A surface rich in arginine, glutamine and histidine poses a chemical problem for a binder: these side chains are well solvated, so covering them means replacing their hydrogen bonds to water while fitting around the few nonpolar groups between them. The target here, an HTH arsR-type domain-containing protein from Lacticaseibacillus, presents such a surface to an 82-residue minibinder. All structures and binding outcomes described are computational estimates, and none has been measured.

Target sequence: MNAQQLAEAVKIFKVLSNDTRVRILYFLKNHEADVTTITAGLNIDQPQVSHQLAMLYRYRLVSRRRVGRHVYYVLDEPHVLTVVDAMLAHVSHETAGQPVKL

Starting binder sequence: MKYYIIIYQAEYQEKYPEDEPYYYIVLTDEDQNVLKSDQGYWKKIQKAFKRFKKIAKKMGGTLYFEMYDPALNELKSEKLDQ

In silico complex, binder last:
């Protein structure tokens, strides 16, 4: 692993360090969606969703496709969810039988 | 510490395509966690901007202003004095 690869990995980990960004990535796992659909599906206010989508787009984790007046987002790098899945599996093992506070 | 006030124009929504532009505004930390948010037409956004500046001043650090241009898909950033 060279220094450039490590720097890129650190950037991805920083992106994944926000719960809203992780929830959006999972919402997009198997389908595209616009901001309104994501907002309703996650019950998060629209300025928050719009901002975090802009960050995910900037880091190339999502792509966007304009159809008329709608902009649809889709995962651009679905392998990022493999990292999150491993972390969630670890957390589930650590917290088995305990409620998770949100 | 760095904080950001970011304004987004909601031009990609079906609402108000030829009428008065509608905006979103957020106050974020340097990890882009949203600390405060608001939305509305420009007058309400101007009030939220003033309010967010006051909140950021109490937190200290360096404040930046960014405007997202959806036509260019870019954030334009400018350092603000507190």
């Amino acid at each position: 692993m060279n220094a450039q690869q490590l720097a890129e990995a650190v950037k991805i980990f920083k992106v994944l360090s926000n719960d809203t960004r992780v929830r959006i990535l999972y919402f997009l796992k198997n389908h595209e969606a616009d901001v309104t659909t994501i907002t309703a599906g996650l019950n998060i206010d629209q300025p928050q969703v719009s901002h975090q989508l802009a960050m995910l787009y900037r880091y190339r984790l999502v792509s966007r496709r304009r159809v008329g007046r709608h902009v649809y987002y889709v995962l651009d790098e679905p392998h990022v969810l493999t990292v999150v899945d491993a972390m969630l599996a670890h957390v589930s093992h650590e917290t088995a039988g305990q409620p998770v506070k949100l | 510490m760095k904080y950001y006030i970011i304004i987004y124009q909601a031009e990609y929504q079906e609402k108000y395509p030829e009428d008065e532009p509608y905006y979103y505004i957020v106050l974020t930390d340097e990890d882009q966690n949203v600390l405060k948010s608001d939305q509305g037409y420009w007058k309400k956004i101007q009030k939220a901007f003033k309010r967010f500046k006051k909140i950021a001043k109490k937190m200290g650090g360096t404040l930046y202003f960014e405007m997202y241009d959806p036509a260019l898909n870019e954030l334009k950033s400018e350092k603000l004095d507190q």

In the starting model, binder Tyr8, Val26, Thr28, Gln32 and Val34 surround His51 on a target helix. Binder Tyr24 and Gln39 lie against target Pro47, while binder Tyr68 and Asn73 hydrogen-bond to Arg64 on a target strand. Every mutation is in the binder, and each mutant is compared with the reference, the best design up to that point.

The mutant combining Tyr8 to Asp, Val26 to Tyr and Tyr68 to Arg is predicted to bind far worse. In the reference, Tyr8 hydrogen-bonds to target His51 and contacts Ala54, Val26 rests on target Pro47 and His51, and Tyr68 bonds to target Arg64. The mutant has no reliable placement. Ring loss, crowding and charge repulsion are all plausible causes.

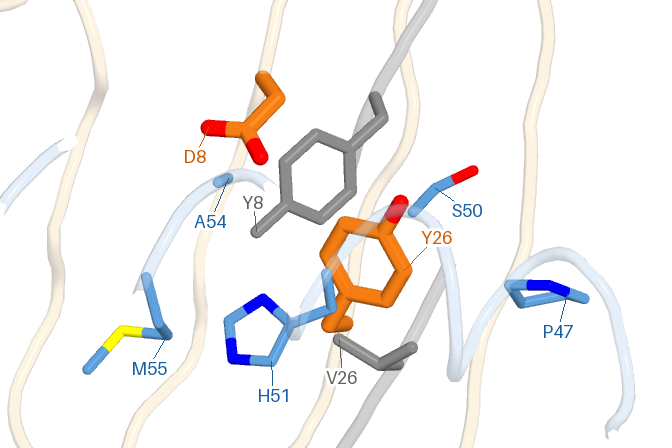
Binder Val26 to Tyr and Tyr8 to Asp near target Pro47, His51 and Ala54, with old side chains gray, new ones orange and target residues blue. The close-ups each come from a single predicted structure, whose polar contacts are dashed; the text goes by what most predictions agree on, which may be fewer bonds.

Val26 to Tyr, Gln32 to Glu and Pro70 to Trp are together predicted to be severely damaging. Loop residue Gln32 normally hydrogen-bonds to target His51 and Gln52 and lies against Met55, whereas Pro70 only grazes target Arg66. The binding geometry again becomes uncertain, and no single mutation can be blamed.

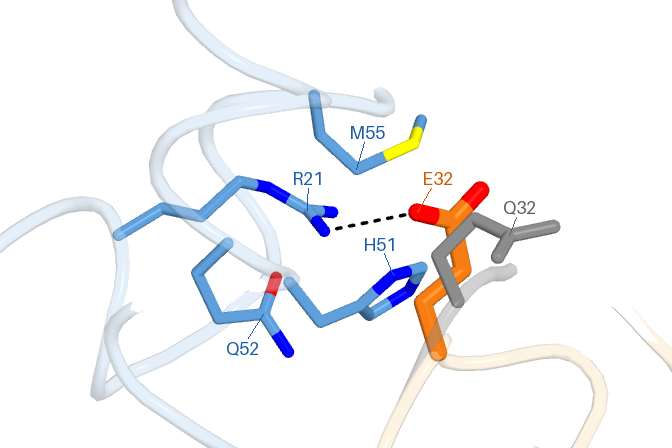
Binder Gln32 to Glu with target Arg21, His51, Gln52 and Met55.

With Gln13 to Asp, Gln32 to Asp and Gln39 to Tyr, predicted binding is much worse. Asp32 keeps contact with target His51 and forms a salt bridge to Arg21, but no longer reaches Gln52 or Met55. Its loop neighbours Asp31, Asn33 and Val34 lose contacts with target Arg21, Asn18 and His51, respectively. Asp13 has no steady partner, and Tyr39 still covers target Pro47. The new ion pair may come at the expense of the whole loop's fit.

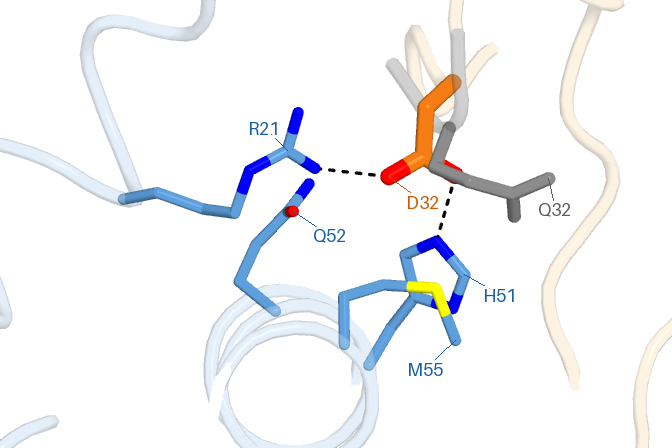
Binder Gln32 to Asp beside target Arg21, His51, Gln52 and Met55.

Val26 to Met alone is predicted to be highly damaging. Valine sits on the binder's second strand, against target Pro47 and His51, and with methionine the complex cannot be modelled confidently. Both are hydrophobic, which suggests that the short, branched shape is what suits this space.

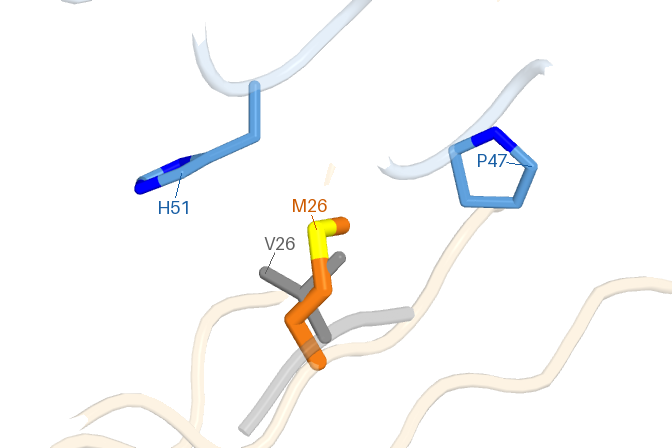
Binder Val26 to Met with target Pro47 and His51.

The combination of Tyr8 to Asn, Val34 to Tyr and Asn73 to Trp is expected to bind far worse. Asn8 and Trp73 give up their predecessors' contacts with target His51 and Arg64, respectively, and Tyr34 touches target Gln48 but no longer His51. Binder Tyr12 gains packing while Tyr24 leaves target Gln46, suggesting a shifted interface.

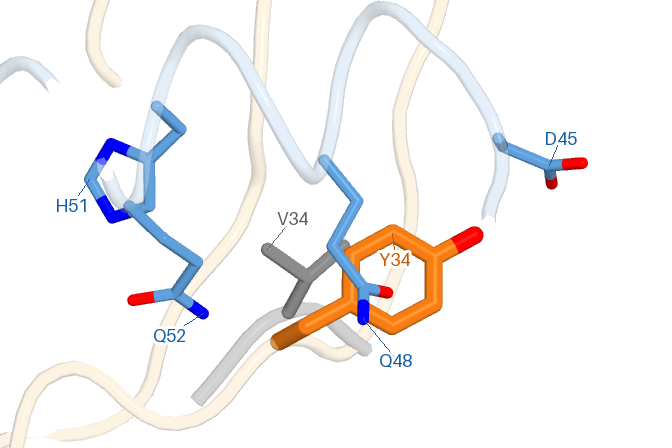
Binder Val34 to Tyr among target Asp45, Gln48, His51 and Gln52.

Pro70 to Tyr is predicted to be advantageous. Tyrosine lies against target Arg66, which proline scarcely reached, and the backbone at binder positions 70 and 71 now hydrogen-bonds to target Arg64, replacing the bonds from Tyr68 and Asn73. Tyr68 turns to target Arg58, and binder Leu72 settles on target Ala54. Removing proline frees a backbone amide and relaxes the loop's geometry, which may let it fit along the target strand. This mutant becomes the reference.

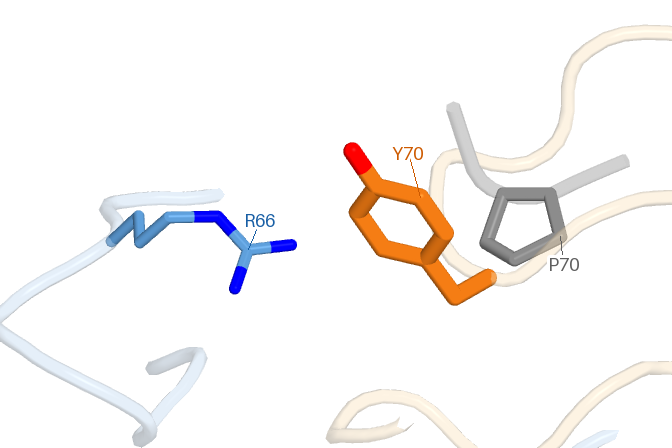
Binder Pro70 to Tyr next to target Arg66.

Gln39 to Lys is predicted to be tolerated, without a gain. Both residues reach target Pro47 from the third strand, probably through their methylene groups, so the tip seems to matter little. The reference keeps glutamine.

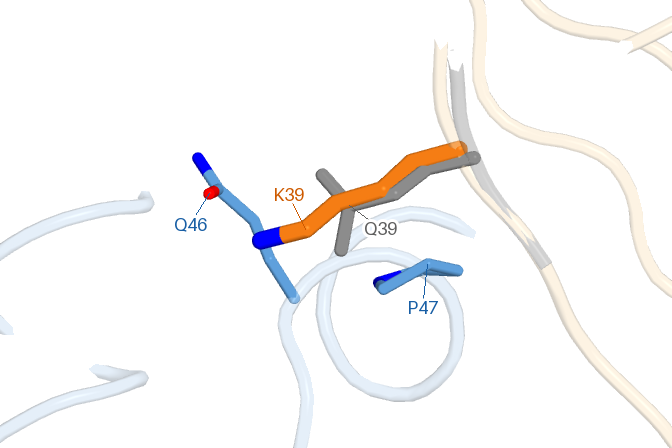
Binder Gln39 to Lys with target Gln46 and Pro47.

A mutant carrying Pro21 to Glu, Tyr70 to Val and Ala71 to Asp is predicted to bind better. Val70 and Asp71 preserve the backbone bonds to target Arg64. Packing on target Arg66 passes from position 70 to Asp71, which adds a salt bridge, and binder Tyr12 gains contact with target His70. Position 21 has no steady contact before or after. The charge pairing is a plausible source of the gain, although it is not isolated. All three mutations enter the reference.

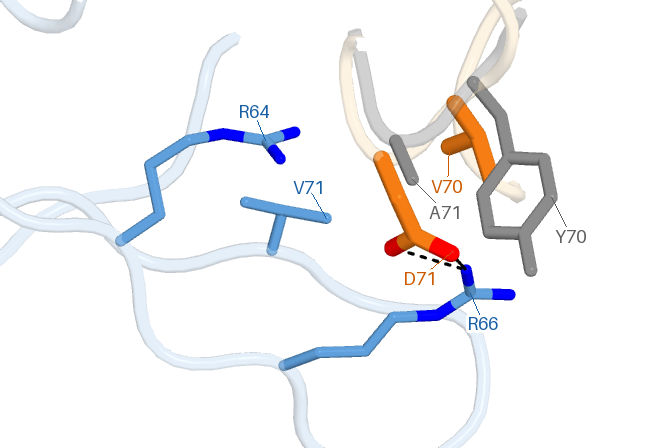
Binder Tyr70 to Val and Ala71 to Asp with target Arg64, Arg66 and Val71.

For Val34 to Tyr on its own, the prediction is much worse binding. Valine touches both target Gln48 and His51, but tyrosine retains only Gln48, as it did in the earlier combination. The ring is probably too large to nestle against the histidine.

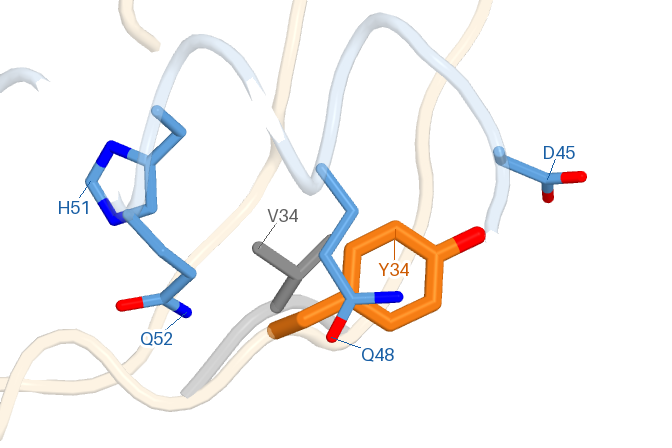
Binder Val34 to Tyr near target Asp45, Gln48, His51 and Gln52.

Tyr24 to Val leaves predicted binding about the same. This second-strand position loses its hydrogen bond to target Gln46 and its contact with Ser50, yet still packs against Gln46 and Pro47. That remaining packing appears sufficient. Tyrosine stays in the reference.

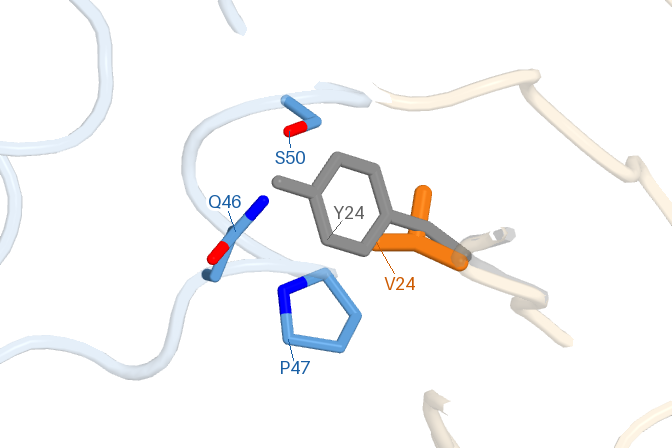
Binder Tyr24 to Val with target Gln46, Pro47 and Ser50.

Together, Tyr24 to Phe, Asp31 to Gln and Gln32 to Leu are predicted to be very damaging. No dependable pose remains to compare with the original bonds from Tyr24 to target Gln46, the Asp31 backbone to target Arg21, and Gln32 to target His51 and Gln52. Since valine shows the Tyr24 hydroxyl to be dispensable, suspicion falls on the loop, where leucine cannot offer a side-chain hydrogen bond.

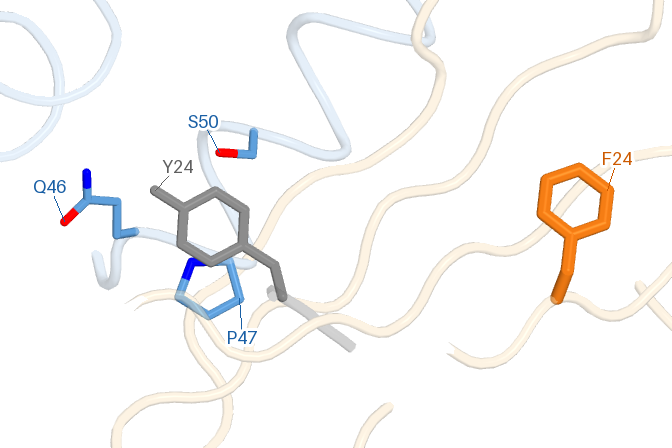
Binder Tyr24 to Phe superposed beside target Gln46, Pro47 and Ser50.

Glu18 to Gln, Asp31 to Asn and Leu72 to Ile give a mutant predicted to bind far worse. Position 18 stays clear of the target, and Asn31 keeps the backbone bond to target Arg21. Ile72, however, loses leucine's packing against target Ala54, Tyr57 and Arg64. Branching nearer the backbone may prevent that fit, although the lost charge at position 31 could also contribute.

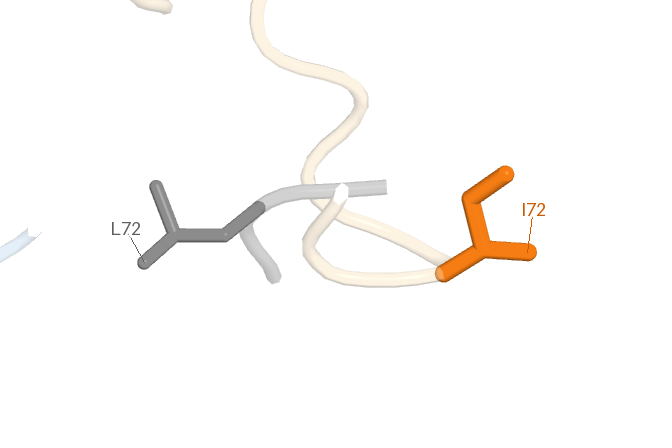
Binder Leu72 to Ile in superposition, with no target residue near enough to draw.

Gln39 to Met is predicted to be neutral and is not retained. Methionine keeps the contact with target Pro47 and adds one with Gln46, so extra nonpolar contact here brings no evident benefit.

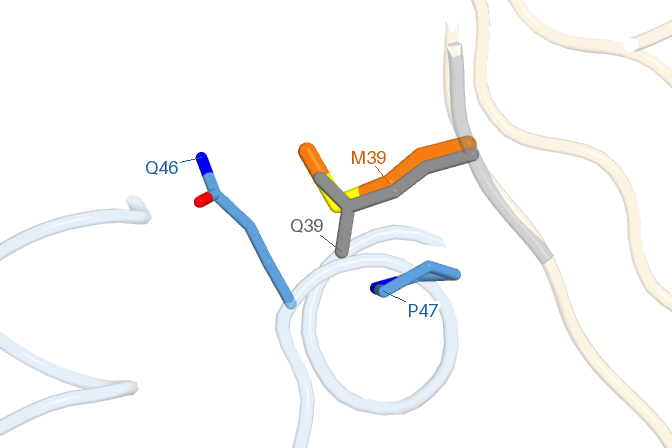
Binder Gln39 to Met beside target Gln46 and Pro47.

Predicted binding hardly changes with Gln13 to Asn. In the current reference, this loop glutamine hydrogen-bonds to target Thr36, which the shorter asparagine only brushes. Binder Glu11 also comes close to the like-charged target Asp34. Neither change appears costly, and the reference stands.

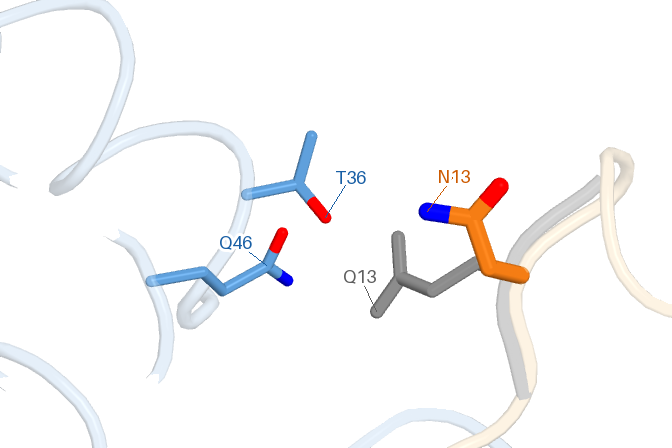
Binder Gln13 to Asn with target Thr36 and Gln46.

Glu18 to Gln alone is predicted to be tolerated and is not adopted. Neither residue has a steady target contact, although binder Gln32 loses its backbone bond to target His51. This points to positions 31 or 72 as the source of the earlier combination's loss.

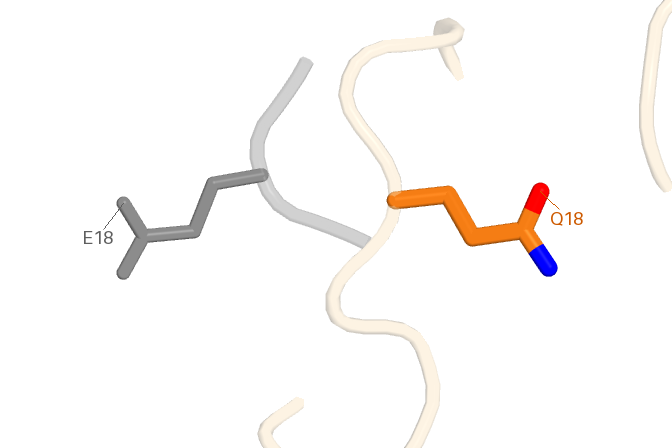
Binder Glu18 to Gln in superposition, with no target residue within drawing range.

Glu66 to Met makes little predicted difference, leaving the reference unchanged. The fourth-strand glutamate is only marginally in touch with target Arg58, and methionine has no steady partner. The backbone bond from binder Gln32 to target His51 again disappears without apparent cost.

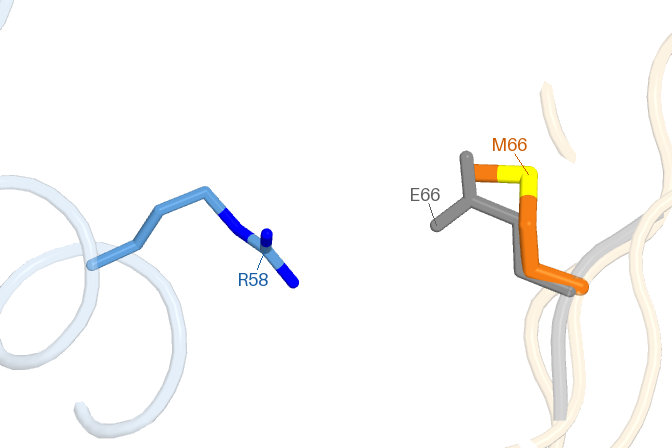
Binder Glu66 to Met near target Arg58.

Ile6 to Leu, Val26 to Met and Asp38 to Asn are jointly predicted to bind much worse. Positions 6 and 38 still just skim target His51 and Pro47, respectively, and Met26 touches both, as valine does. These contacts do not explain the loss, but it agrees with the result for Val26 to Met alone.

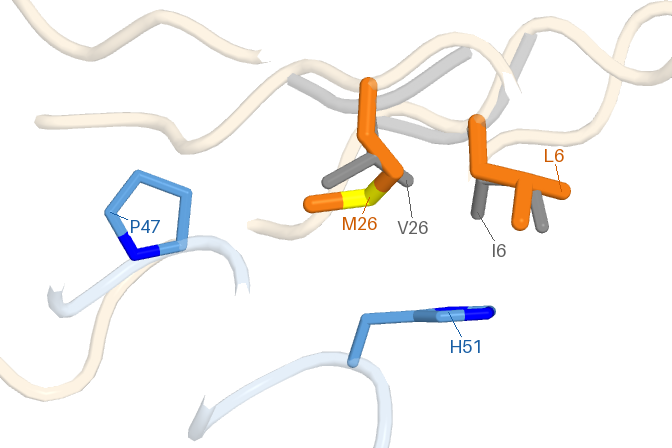
Binder Val26 to Met and Ile6 to Leu with target Pro47 and His51.

The best design overall differs from the start by Pro21 to Glu, Pro70 to Val and Ala71 to Asp. It is predicted to bind far better than the start, with a confidently modelled interface.

Final binder sequence: MKYYIIIYQAEYQEKYPEDEEYYYIVLTDEDQNVLKSDQGYWKKIQKAFKRFKKIAKKMGGTLYFEMYDVDLNELKSEKLDQ

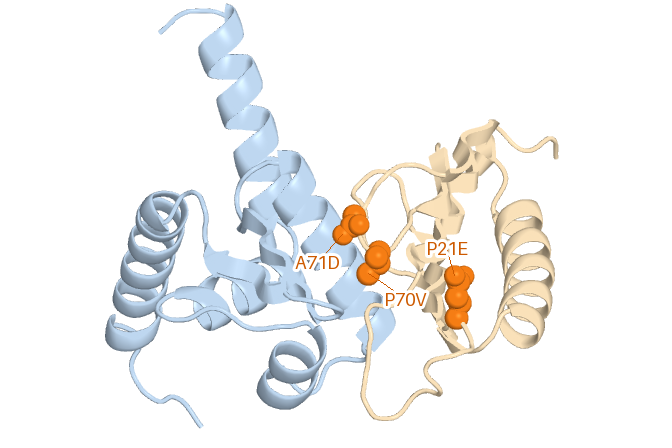
The final complex, with the target pale blue, the binder pale orange and side chains that differ from the start as orange spheres.

For this target, the predictions favor a close fit around its Pro47 and His51, with compact valines at binder positions 26 and 34. Methionine at 26 and tyrosine at 34 are best avoided. They also favor keeping the hydrogen-bonding Tyr8 and Gln32 and the well-packed Leu72, although these are changed only in combinations. Along the target strand, the preferred binder loop has no proline at 70, backbone bonds to target Arg64, and an aspartate at 71 facing target Arg66. Binder positions 13, 18, 24, 39 and 66 accept the single mutations tried, but none of these improves predicted binding.